Cag_1190 is a nucleoid-associated protein from Chlorobium chlorochromatii. The site considered here is a mostly helical surface where acidic side chains lie beside nonpolar ones.

Target sequence: MAMPNLGDMMKQIQQAGEKMQEVQKQLERLVAHGEAGGGMVKATVSGKQKLLSLAIDPEIMDDYEMVQDLVVAAVNSALDASLKLAQDEIGKVTGGMMNPTELLKNLNLGQ

Starting nanobody (VHH): ELQLVESGGGLVQAGGSLTVSCAASGFTFSSLSLGWSRQAPGKERELVAGIWLKGFTIYADTVKGRFTISRDNAKNTLYLQMNSLKPEDTAMYYCARVRFAYTGELVFDYWGQGTQVTVSG

Here is the predicted structure of the unmutated complex.
């Protein structure tokens, strides 16, 4: 009867946990940018997909419908860029040993 | 409820000029972001121009420098002045409410029956 080596299994679990913690630390430090309306609205988002800042061109501030539309577009652009940066960072940290898409799902980003 | 009625279309020679207009009713005109789209036979409807509340404008690359969009809030009327017309500009021209979608792309809603512009020669 061939039984799995419990010591090797526990090492694999510990190594995966350490890589997961490293990934989370690196993602928190990443910053991604998005824009809309030819740059009239710019958004900044973290690697964990948290909105950090908005910059809105003063020329459009009185056009509330345009501001609302462009803010939504800029934030979504920044979130897309953040996802790409996170995927690339996971590739670097794990040496390509983990699937970036599945790892991001397991980190519960953007629930 | 918003009603948009286009007018001013017709037959014009290549190189000529034409102004189409759009009368809006049933809504506060000055609160609308409006635009023009067009559809040629066998083609999809495409953006021509848009104008926002404070005068920001967008034009399709194919009409830049030739077409001018404007609005007159006192008359509740949107205009498209078309200069240096080409046979490729032949289409049904529609007035519509215009918005930016969440992707940053332009989308239309609330459009009228259209006005035909035909450019010969």
């Amino acid at each position: 009867m061939a039984m799995p080596n419990l010591g090797d299994m526990m090492k694999q679990i510990q190594q995966a946990g350490e890589k997961m913690q490293e990934v989370q630390k690196q993602l928190e430090r990443l910053v991604a940018h998005g824009e809309a309306g030819g740059g009239m609205v710019k958004a900044t988002v973290s690697g964990k997909q948290k909105l950090l800042s908005l910059a809105i061109d003063p020329e459009i501030m009185d056009d509330y419908e345009m501001v609302q539309d462009l803010v939504v577009a800029a934030v979504n652009s920044a979130l897309d860029a953040s996802l790409k940066l996170a995927q690339d960072e996971i590739g670097k940290v794990t040496g390509g040993m983990m699937n970036p898409t599945e790892l991001l799902k397991n980190l519960n980003l953007g629930q | 409820e918003l009603q948009l009625v286009e007018s001013g279309g017709g037959l014009v020679q290549a190189g000529g000029s034409l102004t189409v207009s759009c009368a809006a009713s049933g809504f506060t005109f000055s609160s609308l972001s409006l635009g023009w789209s067009r559809q040629a036979p066998g083609k999809e409807r495409e953006l021509v121009a848009g104008i926002w509340l404070k005068g920001f404008t967008i034009y399709a690359d194919t009409v830049k420098g030739r077409f001018t969009i404007s609005r007159d809030n006192a008359k509740n009327t949107l205009y498209l002045q078309m200069n240096s017309l080409k046979p490729e500009d032949t289409a049904m021209y529609y007035c519509a409410r215009v918005r930016f979608a969440y992707t940053g792309e332009l989308v239309f809603d609330y459009w009228g029956q259209g006005t035909q512009v035909t450019v010969s020669g």

All structures and outcomes here are computed predictions, and binding has not been measured. Numbering is sequential along each chain and follows no antibody scheme. Residues belong to the nanobody unless assigned to the target, and CDR1, CDR2 and CDR3 are its recognition loops.

## Round 1: Positions 33, 52 and 56

Changing serine 33 to lysine in CDR1, with tryptophan 52 to isoleucine and phenylalanine 56 to methionine in CDR2, is predicted to be neutral. Neither the starting design nor this variant can be placed reliably on the target, so the start remains the best design so far.

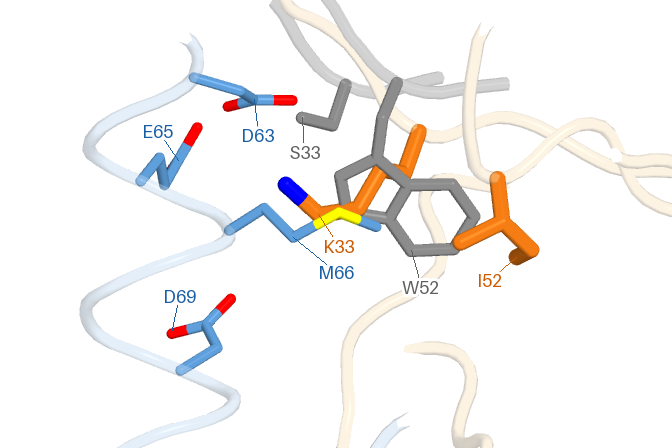
Serine 33 to lysine and tryptophan 52 to isoleucine, old side chains gray and new orange, with target Asp63, Glu65, Met66 and Asp69 blue. These views use one predicted model apiece and draw its polar contacts as dashes; the text goes by what most predictions agree on, which may be fewer bonds.

## Round 2: Positions 53, 56 and 108

Leucine 53 to isoleucine and phenylalanine 56 to tryptophan in CDR2, with phenylalanine 108 to methionine in CDR3, bring no predicted gain. All three positions stay hydrophobic, and the placement stays uncertain.

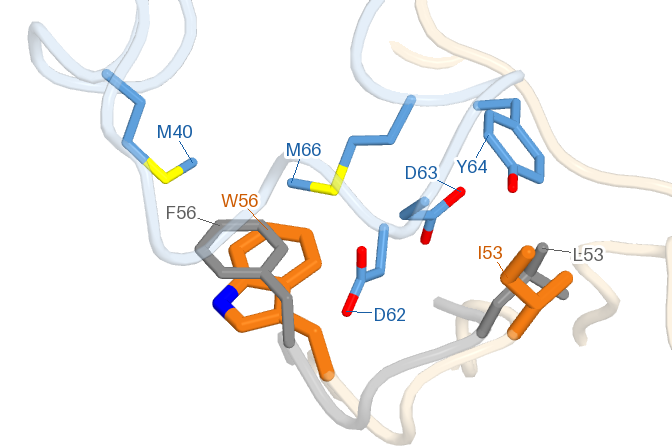
Leucine 53 to isoleucine and phenylalanine 56 to tryptophan, with target Met40, Asp63 and Met66.

## Round 3: Positions 54, 56 and 97

Lysine 54 to arginine and phenylalanine 56 to leucine in CDR2, with arginine 97 to tyrosine in CDR3, leave the prediction equally poor. There are no dependable contacts to interpret.

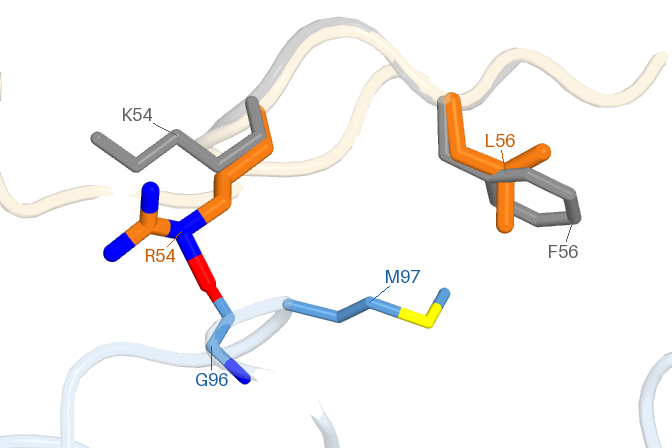
Lysine 54 to arginine and phenylalanine 56 to leucine, old binder overlaid on the new pose, with target Gly96 and Met97.

## Round 4: Positions 53, 54 and 56

Leucine 53 to alanine, lysine 54 to arginine and phenylalanine 56 to tyrosine are together predicted to be roughly neutral. This altered CDR2 yields no convincing placement and is set aside.

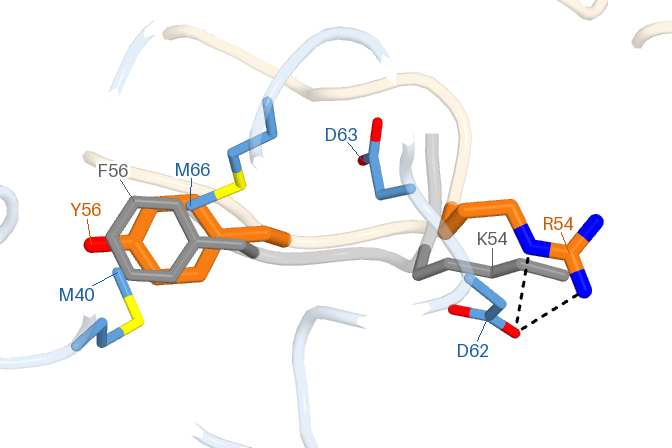
Lysine 54 to arginine and phenylalanine 56 to tyrosine, with target Met40, Asp62, Asp63 and Met66.

## Round 5: Positions 52, 54 and 99

No benefit is predicted from tryptophan 52 to tyrosine, lysine 54 to tyrosine and, in CDR3, arginine 99 to aspartate. The loops become more negative, and the pose remains unresolved.

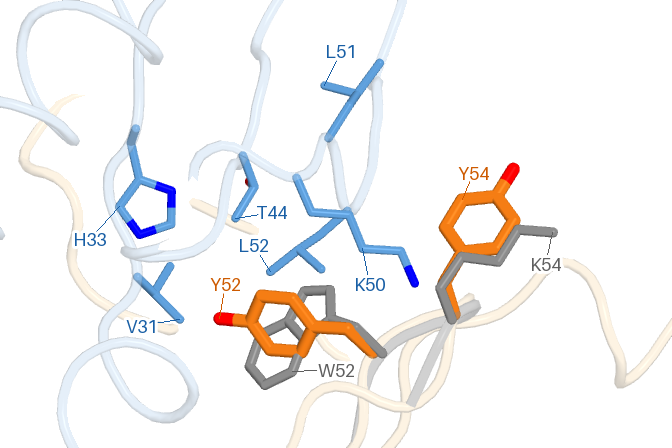
Tryptophan 52 and lysine 54 to tyrosine, old binder overlaid on the new pose, with target His33, Thr44 and Lys50.

## Round 6: Position 31

Serine 31 to lysine is predicted to make no difference. An extra positive charge in CDR1 does not settle the nanobody on the target.

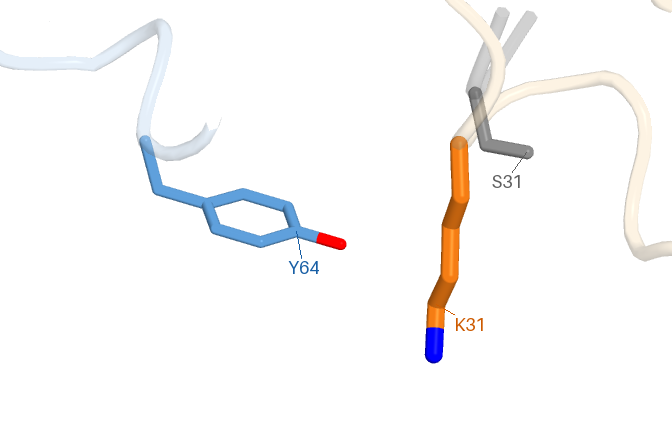
Serine 31 to lysine, with target Tyr64.

## Round 7: Position 54

Lysine 54 to arginine alone is predicted to be neutral. The charge is conserved, the pose is still doubtful, and the starting design stands.

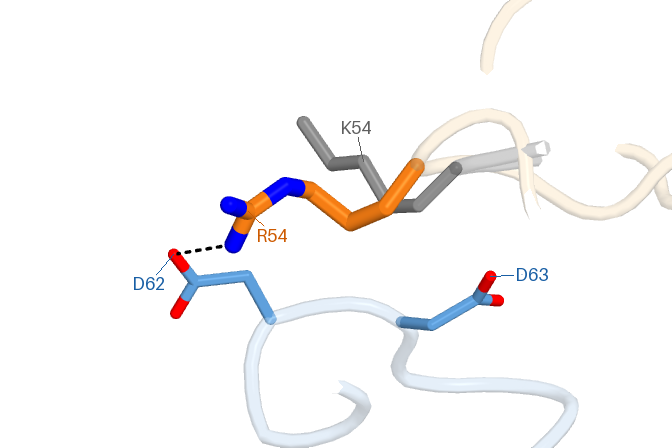
Lysine 54 to arginine, with target Asp62 and Asp63.

## Round 8: Positions 53 and 56

Leucine 53 to alanine with phenylalanine 56 to tyrosine is predicted to be advantageous, and both are carried forward. A credible pose emerges, with Tyr56 resting against target Met40 and Met66 and Ala53 grazing target Asp63.

Flexible methionine side chains fit well against aromatic rings, and a small residue at 53 may let the loop approach, though neither replacement is tested alone. Round 4 contains the same pair plus Arg54 without benefit, so the gain seems to depend on context.

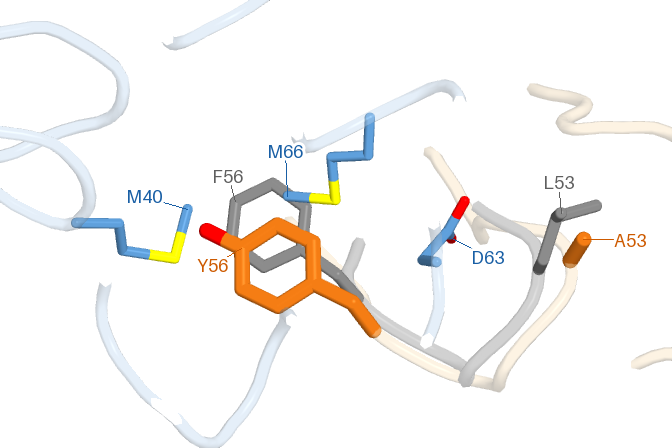
Phenylalanine 56 to tyrosine and leucine 53 to alanine, with target Met40, Asp63 and Met66.

## Round 9: Positions 54, 102 and 103

Lysine 54 to arginine, with tyrosine 102 to proline and threonine 103 to aspartate in CDR3, is predicted to be advantageous, and all three are kept. Lys54 already lies against target Asp62 and Asp63. Arg54 adds a hydrogen bond to the backbone of the first and a backbone hydrogen bond with the second.

Where Tyr102 only brushes target Val72, Ala73 and Asn76, Pro102 makes a backbone hydrogen bond with that asparagine. Position 103 stays in marginal contact with target Ala73. The new bonds may anchor both loops, but arginine, which brings no gain earlier, cannot be singled out.

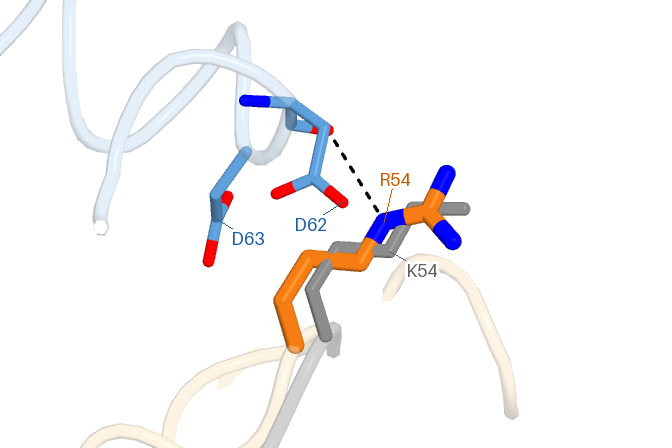
Lysine 54 to arginine, with target Asp62 and Asp63.

## Round 10: Positions 32, 108 and 109

Leucine 32 to isoleucine in CDR1, with phenylalanine 108 to methionine and aspartate 109 to serine in CDR3, is predicted to be advantageous, giving a new best design so far. Position 32 gains a faint contact with target Glu65, while 108 and 109 have no steady contact before or after.

Elsewhere, Ala53 gains a backbone hydrogen bond with target Asp63, and Arg97 a salt bridge with target Glu65. The benefit may therefore be indirect, through loop shape or less negative charge near an acidic site.

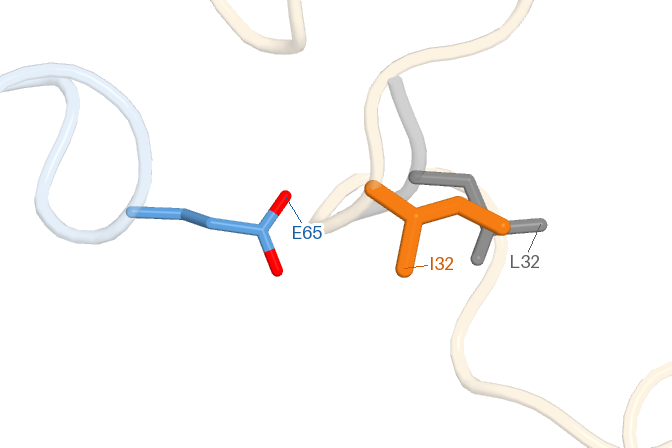
Leucine 32 to isoleucine, with target Glu65.

## Round 11: Positions 33, 52 and 100

Serine 33 to histidine, tryptophan 52 to lysine and phenylalanine 100 to arginine are together predicted to be severely damaging. Beforehand, Ser33 hydrogen-bonds to target Glu65, Trp52 leans on target Met66, and Phe100 in CDR3 covers target Met66, Asp69 and Leu70. Afterward no reliable pose remains, plausibly because charged side chains are poor substitutes for rings on a nonpolar patch.

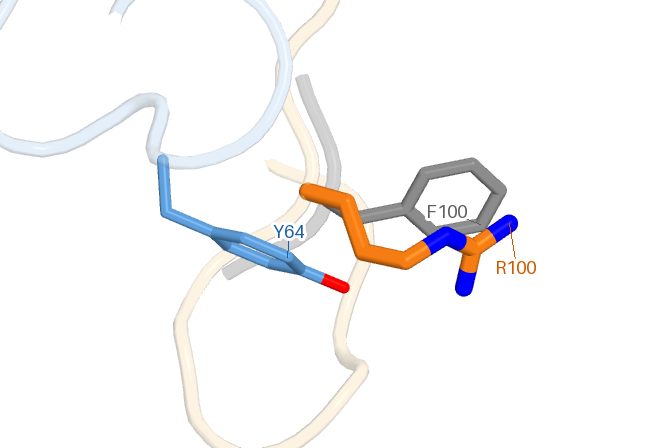
Phenylalanine 100 to arginine, old binder overlaid on the new pose, with target Tyr64.

## Round 12: Position 33

Serine 33 to glycine is predicted to be slightly advantageous and is retained. The hydrogen bond to target Glu65 gives way to a glancing contact. That bond appears dispensable, although the contacts do not explain the gain.

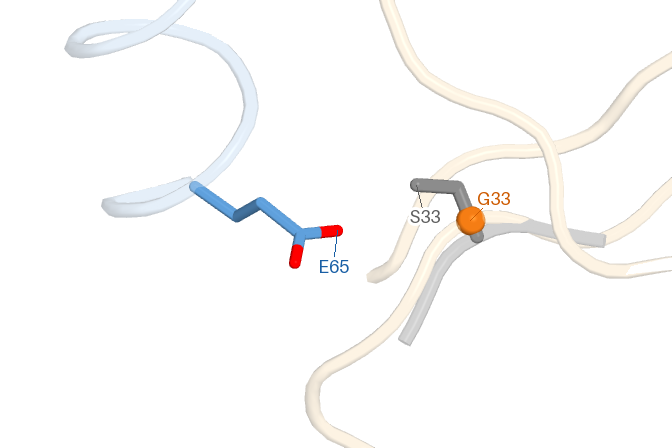
Serine 33 to glycine, with target Glu65.

## Round 13: Position 102

Proline 102 to threonine is predicted to be tolerated, but with no advantage, so proline stays. Threonine preserves the backbone hydrogen bond with target Asn76 and adds packing against target Val72. Gly33 gains a backbone hydrogen bond with target Glu65, while Arg54 loses a salt bridge it has by now formed with target Asp62. These changes may cancel.

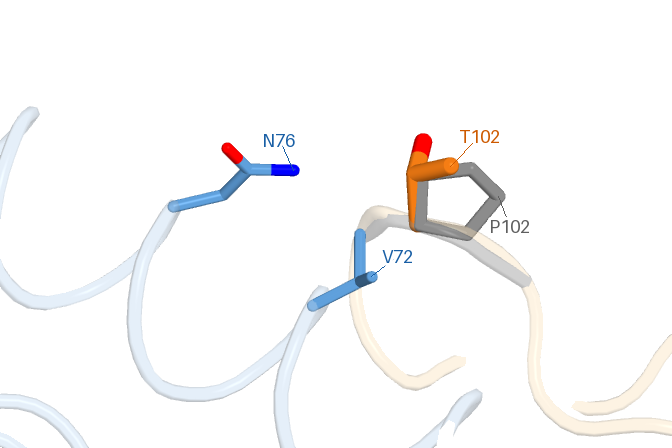
Proline 102 to threonine, with target Val72 and Asn76.

## Round 14: Positions 53, 56 and 102

The combination of alanine 53 to isoleucine, tyrosine 56 to tryptophan and proline 102 to aspartate is predicted to be damaging and is dropped. All three positions keep their contacts, and packing grows, with Ile53 against target Asp63 and Tyr64 and Trp52 against the same aspartate. However, Arg54 loses its backbone hydrogen bond with target Asp63. Added bulk may shift CDR2, or the acidic surface may repel Asp102.

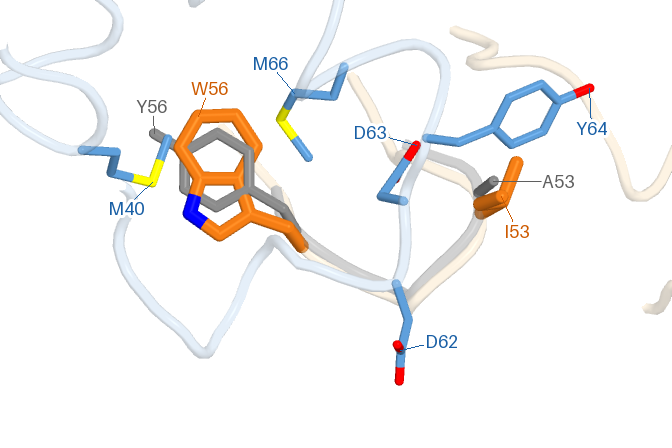
Tyrosine 56 to tryptophan and alanine 53 to isoleucine, with target Met40, Asp63, Tyr64 and Met66.

## Round 15: Position 100

Phenylalanine 100 to asparagine is predicted to be highly damaging. Phe100 lies on target Met66 and Leu70 and makes a backbone hydrogen bond with target Asp69, whereas the variant has no trustworthy pose. This lone replacement suggests that the ring is an anchor that a small polar amide cannot supply.

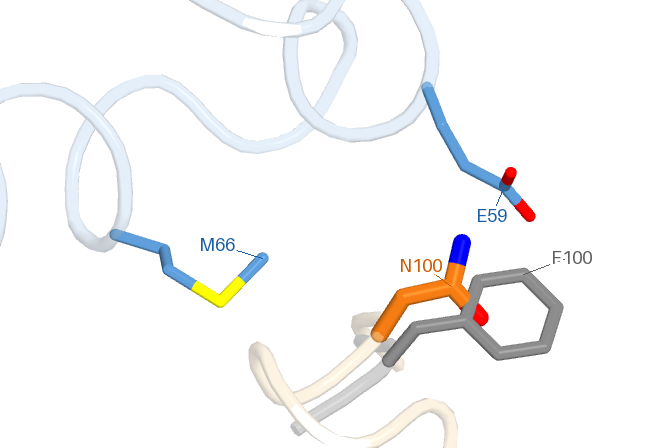
Phenylalanine 100 to asparagine, old binder overlaid on the new pose, with target Glu59 and Met66.

## Round 16: Position 32

Isoleucine 32 to asparagine is predicted to be damaging, so isoleucine stays. A light touch on target Glu65 becomes a hydrogen bond, and Gly33 gains a backbone bond to the same residue. Ser31 also gains packing and a hydrogen bond with target Tyr64. These additions do not explain the loss, but isoleucine may support the loop from within.

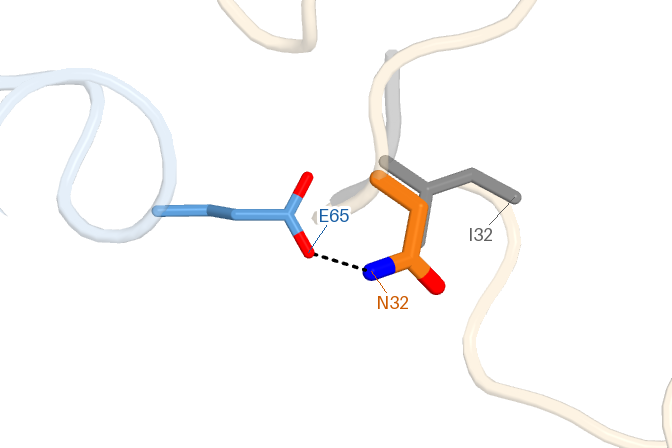
Isoleucine 32 to asparagine, with target Glu65.

## Round 17: Positions 56 and 101

Tyrosine 56 to isoleucine with alanine 101 to phenylalanine in CDR3 is predicted to be strongly damaging. Ile56 keeps target Met66 but trades target Met40 for target Glu59 and Ile60. Phe101, like alanine, only skims target Ala73. New contacts from Gly33 to target Glu65 and Pro102 to target Val72 do not compensate. Either the lost ring or the bulk at 101 could be responsible.

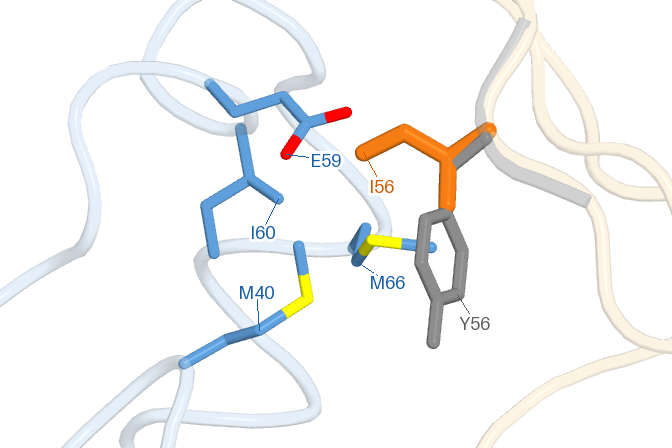
Tyrosine 56 to isoleucine, with target Met40, Glu59, Ile60 and Met66.

## What the predictions favor

The best design overall comes from round 12 and also carries the replacements of rounds 8, 9 and 10. It is predicted to be far better than the start, with moderate confidence in its interface.

Final sequence: ELQLVESGGGLVQAGGSLTVSCAASGFTFSSIGLGWSRQAPGKERELVAGIWARGYTIYADTVKGRFTISRDNAKNTLYLQMNSLKPEDTAMYYCARVRFAPDGELVMSYWGQGTQVTVSG

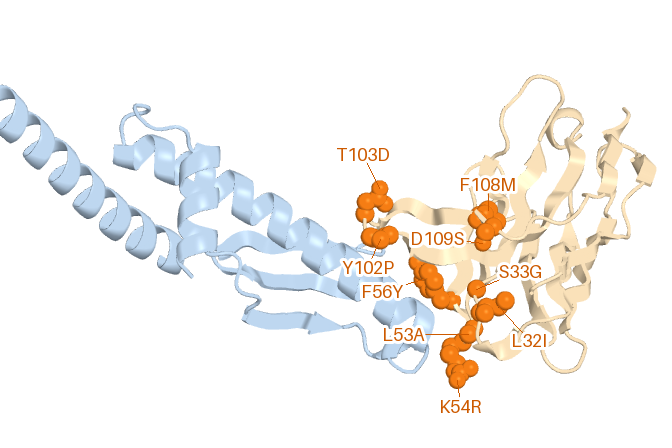
The final complex, target pale blue and binder pale orange, with side chains that differ from the start as orange spheres.

The predictions favor aromatic rings around target Met66: Trp52, Tyr56, which also reaches target Met40, and Phe100, which also reaches target Leu70. The evidence is most direct for Phe100. Arginines meet the surrounding acids, with Arg54 pairing with target Asp62, Arg97 with target Glu65, and Arg99 with target Glu65 and Asp69. Backbone hydrogen bonds join Ala53 to target Asp63, and either proline or threonine at 102 to target Asn76.

In CDR1, the predictions prefer isoleucine to asparagine at 32 and, slightly, glycine to serine at 33. They argue against polar or charged residues at 100 and, less certainly because those replacements come in groups, against losing the rings at 52 and 56 or enlarging 53 and 101. Extra contacts alone do not ensure better predicted binding.